# A minibinder against ferrous iron transport protein A

Target, ferrous iron transport protein A from Pseudomonadota: MLSDLIKGESASVVALDDTAEGVVIAQRLRDLGFVPGATCEVVARMSPGGDPMAVRVAGSTFALRRREAGVIAVQRHTLADDARAPLPQP

Starting design, a 90-residue minibinder: GYGNLRVEVRDGRLIVRPIPLDEEDPPELSPRERRRARRMARRAAREVQAELDAAGIPLRIEFEDPHNPGFNFPADFFREILRAQVRASQ

The site ran across the target's strands and onto its neighbouring helices. The binder's first strand paired with the target backbone at Thr61 and Ala63, and its second helix lay over target Val43, Ala44, Met46 and Ala54. A binder loop reached toward target Ile25, Arg67 and Glu68. All structures and binding effects described here were predicted by computation, and none was measured.

## The paired strand and the two flanks

The R6Q mutant was predicted to bind about as well as the starting design, which remained the working design. On the binder's first strand, Arg6 had rested against target Phe62. Glutamine kept that contact and also touched and hydrogen-bonded to target Ser60, without a clear benefit.

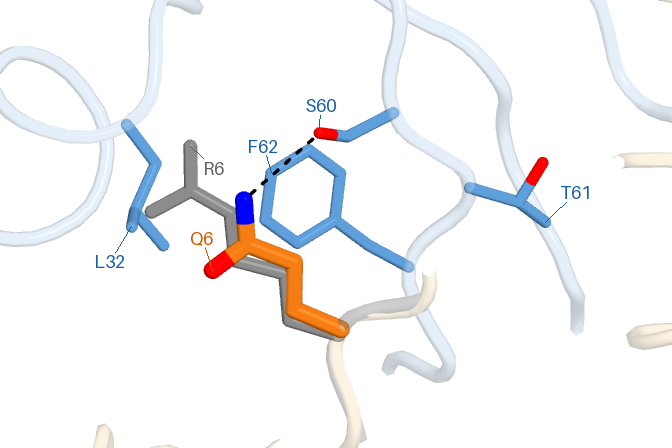
R6Q beside target Leu32, Ser60, Thr61 and Phe62, with the old side chain in gray, the new one in orange and target residues in blue. Only one of the repeated predictions is pictured each time, with dashes for its possible hydrogen bonds; the text counts only contacts that most of the models share.

The D25E mutant was expected to hold the target about as tightly as the working design, and was not adopted. Binder Asp25, in the loop, had formed a salt bridge with target Arg67 while sitting near the like charge of Glu68. The longer glutamate made no lasting contact, so losing an attraction and a repulsion together may have evened out.

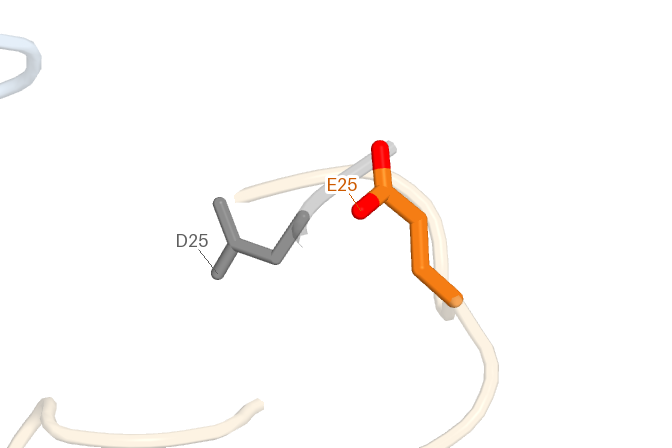
D25E, with the old binder laid onto the new pose and no target residue near enough to draw.

With F77W, predicted affinity fell. Phe77, on the binder's second helix, had nestled among target Ala44, Arg45, Met46, Pro52, Met53 and Ala54. Tryptophan gave up Ala44 and reached Ala63, suggesting that the larger ring sat differently in this mostly nonpolar patch and fitted it less well.

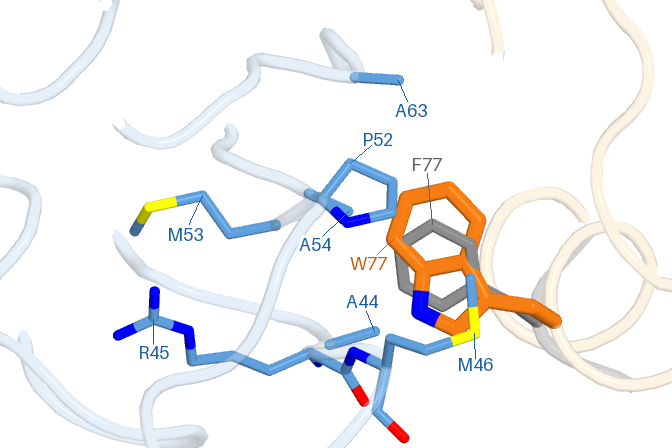
F77W among target Ala44, Arg45, Met46, Pro52, Met53, Ala54 and Ala63.

The next mutant combined L21P, E24Q, P26E and P74M, and computed binding was severely impaired. Binder Leu21 had leaned on target Glu68, whereas proline only grazed Arg28. The new residues at 24 and 26 had no steady partners, and Met74 touched target Met46 as proline had. Binder Asn4 lost its hydrogen bonds to target Ala63 and Glu68, and binder Asp22 its salt bridge to Arg67. The loop may have been reshaped, but no single change could be blamed.

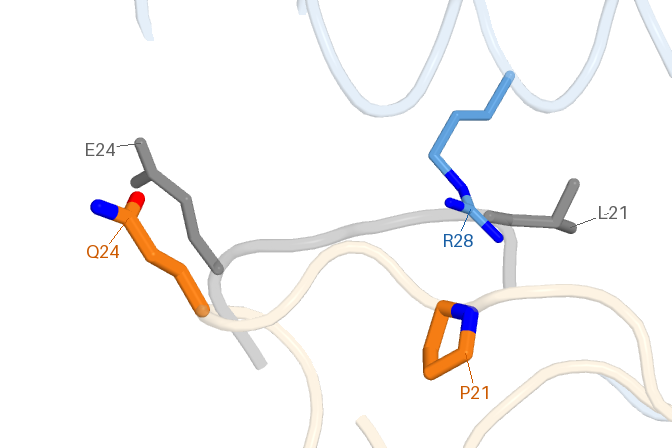
L21P and E24Q near target Arg28, with the old binder laid onto the new pose.

Set against the working design, the mutant carrying R6Q, I61L, F77G and Q85V was a much weaker binder in the prediction. Glycine left the Phe77 patch nearly empty, and valine could not replace the hydrogen bonds from binder Gln85 to target Gly59 and Thr61. Binder Glu80 also lost its salt bridge to target Lys7. Binder position 61 was away from the interface and R6Q alone had been neutral, so the two helix changes were the likeliest causes.

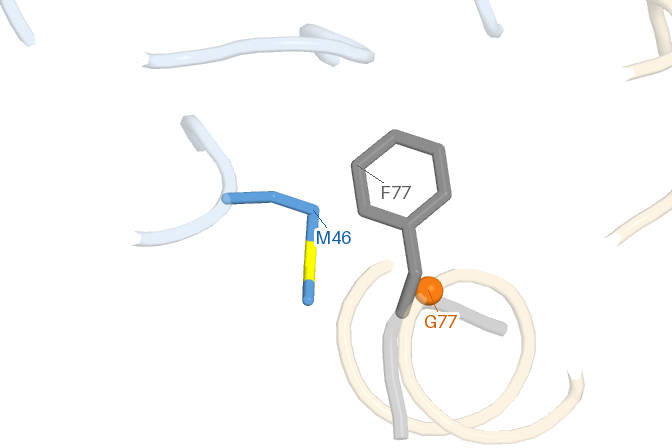
F77G near target Met46, with the old binder laid onto the new pose.

## The loops at positions 21 and 74

The mutant with L21M, D22N, D25Y and P74K was expected to bind more tightly, and became the working design with all four changes. Binder Met21 kept leucine's contact with target Glu68 and extended to Arg28 and Leu29, as a long, flexible nonpolar chain can. Binder Lys74 still lay against target Met46 and added a hydrogen bond to the Ser47 backbone. Asn22 only brushed the target and Tyr25 made no steady contact, so both salt bridges to target Arg67 were gone. This mutant alone could not show which changes helped.

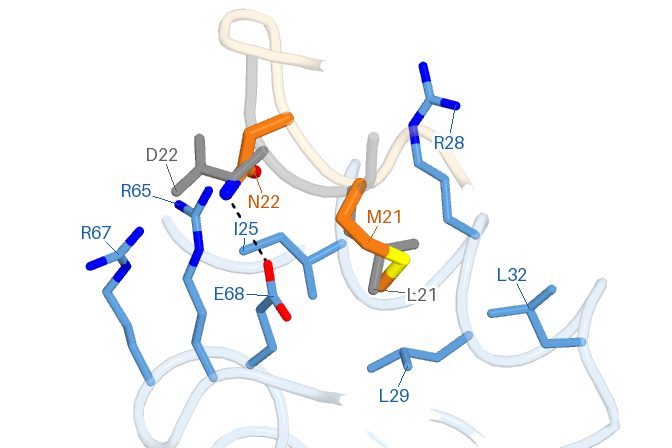
L21M and D22N among target Ile25, Arg28, Leu29, Leu32, Arg65, Arg67 and Glu68.

With K74V, modelled affinity dropped below that of the new working design. Valine preserved the contact with target Met46, but its short hydrocarbon side chain could not hydrogen-bond to the Ser47 backbone. That bond was probably part of what lysine contributed.

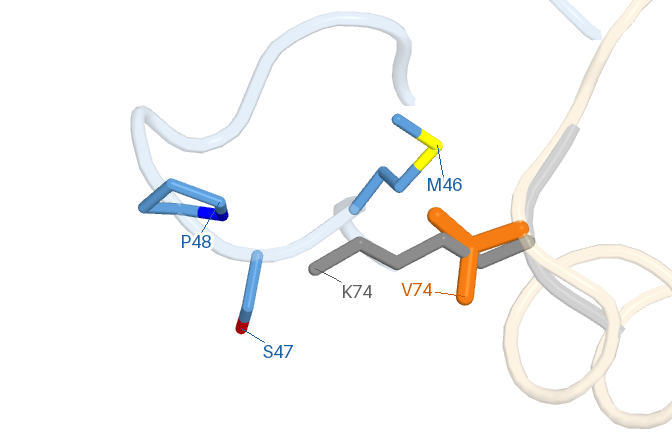
K74V beside target Met46, Ser47 and Pro48.

The M21Y change impaired predicted binding. Tyrosine kept only target Glu68 among methionine's partners, and binder Asn4 lost its hydrogen bond to that glutamate. A rigid ring seemed less able to settle against target Arg28 and Leu29.

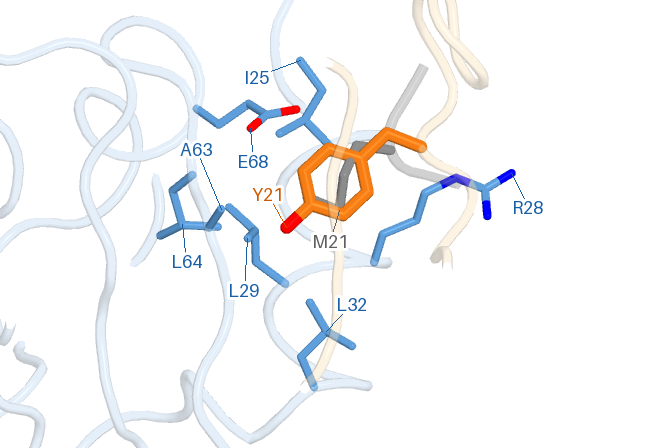
M21Y among target Ile25, Arg28, Leu29, Leu32, Ala63, Leu64 and Glu68.

## The strand edge and the patch around Met46

The mutant combining N4F, L5G, R6V and N22A was computed to be a far weaker binder than the working design. Binder Phe4 found nonpolar company in target Leu29, Leu32 and Leu64, but gave up asparagine's hydrogen bonds to Ala63 and Glu68. Gly5 lost leucine's backbone pairing with target Ala63, perhaps because glycine is poor at holding a strand. Val6 still touched target Phe62, and Ala22 had no steady partner. Loosening of the paired strand was a plausible explanation, though the changes were not separated.

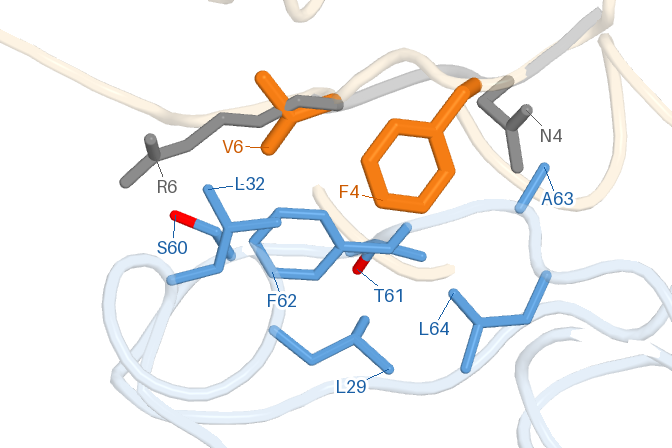
N4F and R6V with target Leu29, Leu32, Ser60, Thr61, Phe62, Ala63 and Leu64.

R6Q, tried on the current working design, was expected to leave binding about the same and was not kept. Glutamine again added a hydrogen bond to target Ser60 while staying on Phe62. Elsewhere, binder Tyr2 slipped off target Met46 and Pro52 with no evident net cost.

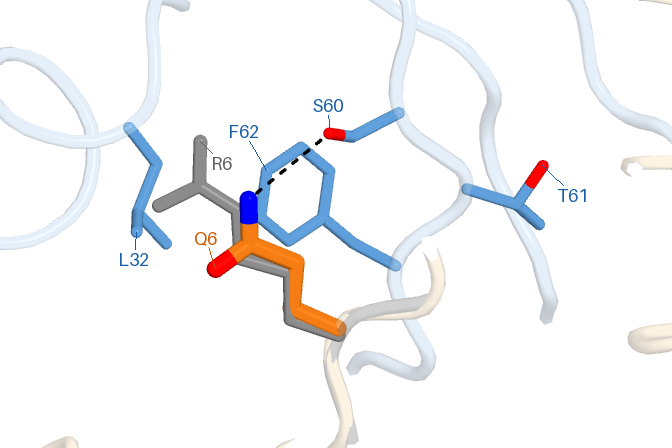
R6Q next to target Leu32, Ser60, Thr61 and Phe62.

With F77W in this background, predicted affinity fell steeply. Tryptophan again traded target Ala44 for Ala63. This time binder Glu80 also left target Ala44 and binder Tyr2 left Met46, as though the bulkier ring had disturbed its neighbours.

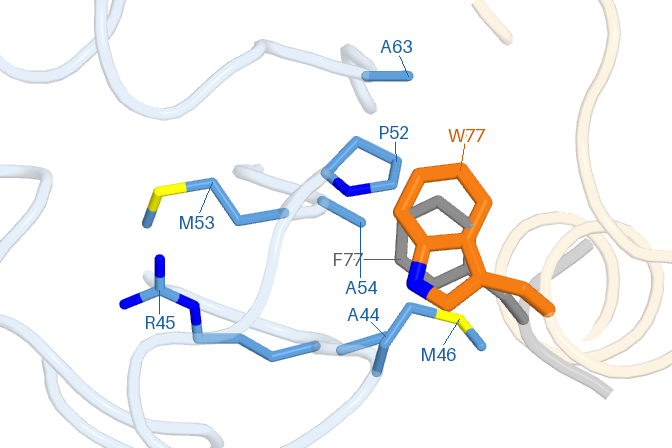
F77W against target Ala44, Arg45, Met46, Pro52, Met53, Ala54 and Ala63.

The F73I change weakened computed binding. Binder Phe73, in the loop before the second helix, had covered target Pro52 and Ala63. Isoleucine merely skimmed Met46 and Pro52, and binder Tyr2 lost its hold on both. The smaller, branched side chain probably could not span the same surface.

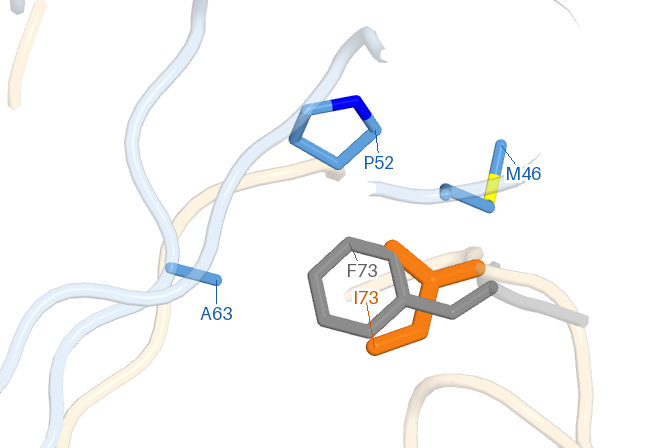
F73I near target Met46, Pro52 and Ala63.

## Around Arg28, Met46 and Ser60

The N22L mutant was a weaker predicted binder than the working design. Binder Asn22 had made only glancing contacts with target Ile25, Arg65 and Arg67, whereas leucine settled on Arg28 and Leu29. However, binder Pro20 lost its backbone hydrogen bond to target Arg28, and binder Met21 came off Glu68. The new packing appeared to displace more useful contacts.

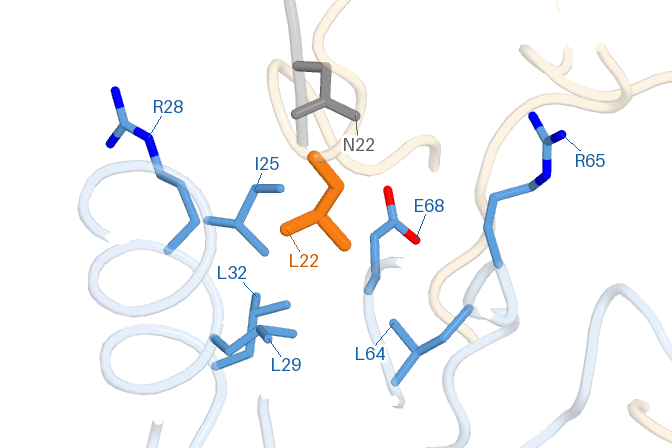
N22L among target Ile25, Arg28, Leu29, Leu32, Leu64, Arg65 and Glu68.

The mutant with Y2F, M21L, N22R and F77L was expected to bind less tightly. Binder Leu77 retained target Ala44, Met46 and Pro52 but missed Arg45, Met53 and Ala54. Phe2 left target Met46 and Pro52, and Leu21 fell short of Arg28, although the backbone of Arg22 hydrogen-bonded to it. Binder Lys74 also lost its bond to target Ser47. Thinner packing in several places may have added up.

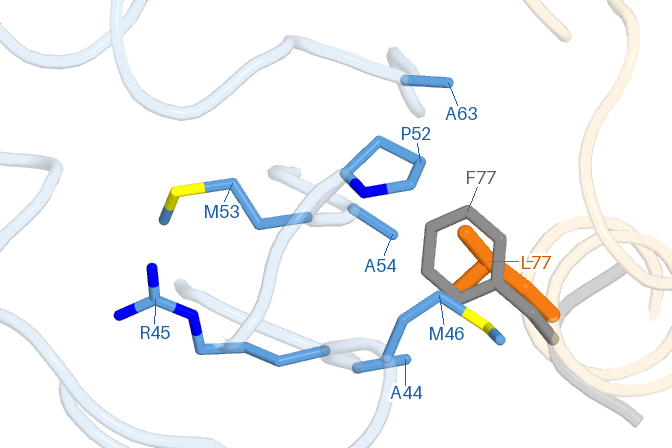
F77L with target Ala44, Arg45, Met46, Pro52, Met53, Ala54 and Ala63.

With Y2H, R6I, K74Y and F77Q together, modelled affinity dropped sharply. Polar Gln77 held only target Met46 out of the whole phenylalanine patch. Binder His2 and Tyr74 made no steady contacts, and binder Glu80 lost its salt bridge to target Lys7. Ile6 still lay on target Phe62 and also touched Ser60. The losses clustered around Met46, but could not be assigned to one change.

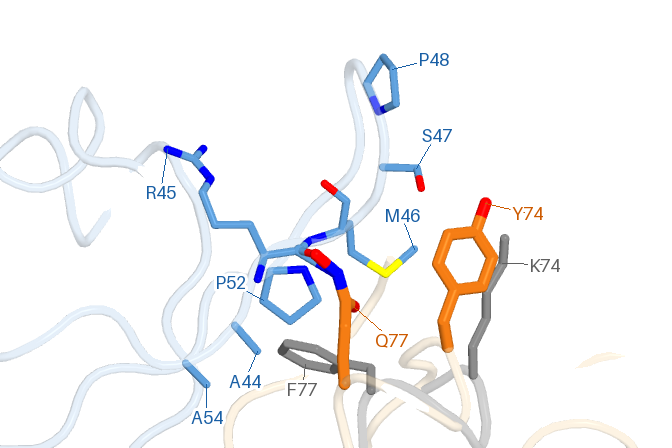
F77Q and K74Y near target Ala44, Arg45, Met46, Ser47, Pro48, Pro52 and Ala54.

The M21E change greatly impaired predicted binding. Glutamate kept none of methionine's contacts with target Arg28, Leu29 and Glu68, and binder Asn4 lost its hydrogen bond to the target's Ala63 backbone. A negative charge was probably unwelcome between a leucine and another glutamate, even with an arginine nearby.

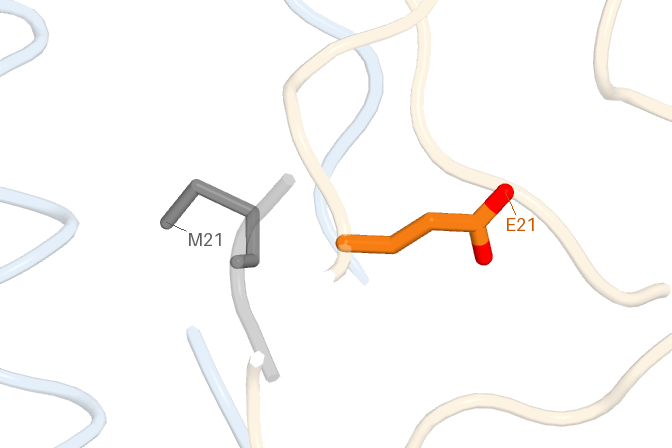
M21E, with the old binder laid onto the new pose and no target residue within drawing range.

The E8Y mutant was predicted to be a stronger binder than the working design, and replaced it. On the binder's first strand, Glu8 had hardly reached target Ser60. Tyrosine lay against that serine, and binder Arg6 now did too, while binder Met21 lost its packing against target Arg28. The broad ring may have helped by covering the end of the strand pairing.

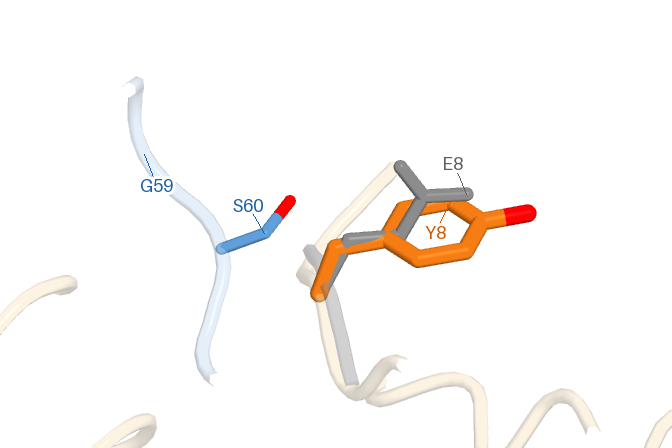
E8Y beside target Gly59 and Ser60.

## What the target wants from a binder

The best design carried E8Y, L21M, D22N, D25Y and P74K, and was predicted to bind better than the starting design through a confidently modelled interface.

Final sequence: GYGNLRVYVRDGRLIVRPIPMNEEYPPELSPRERRRARRMARRAAREVQAELDAAGIPLRIEFEDPHNPGFNFKADFFREILRAQVRASQ

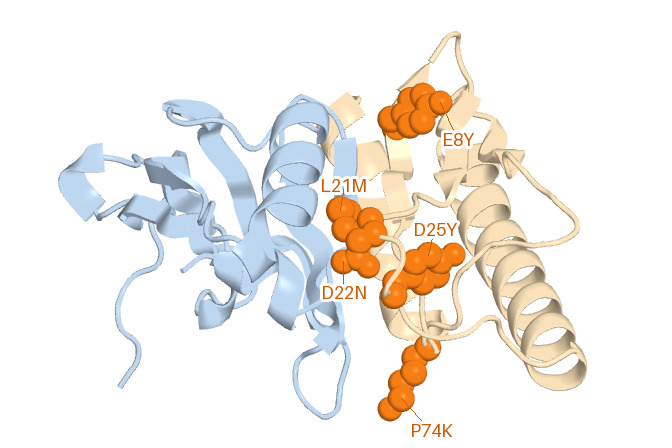
The whole final complex, with the target in pale blue, the binder in pale orange and side chains that differ from the start as orange spheres.

The predictions favored a binder strand paired with target Thr61 and Ala63 through Leu5 and Val7, with binder Asn4 hydrogen-bonding to target Ala63 and Glu68. Binder position 6 accepted arginine or glutamine over target Phe62, and position 8 did better with tyrosine than glutamate against target Ser60.

On the patch around target Met46, Pro52 and Ala54, they favored phenylalanine at binder position 77. Tryptophan did worse on its own, as did every combination with a smaller or polar residue there. Nearby, binder position 73 preferred phenylalanine to isoleucine, and position 74 preferred lysine, able to reach the target's Ser47 backbone, to valine. The final helix also retained binder Glu80's salt bridge to target Lys7 and binder Gln85's hydrogen bonds to target Gly59 and Thr61, though neither was tested alone.

Against target Leu29 and Glu68, the predictions favored flexible, nonpolar methionine at binder position 21, beside asparagine at 22. Tyrosine or glutamate at 21 and leucine at 22 were choices to avoid, while salt bridges to target Arg67 appeared dispensable.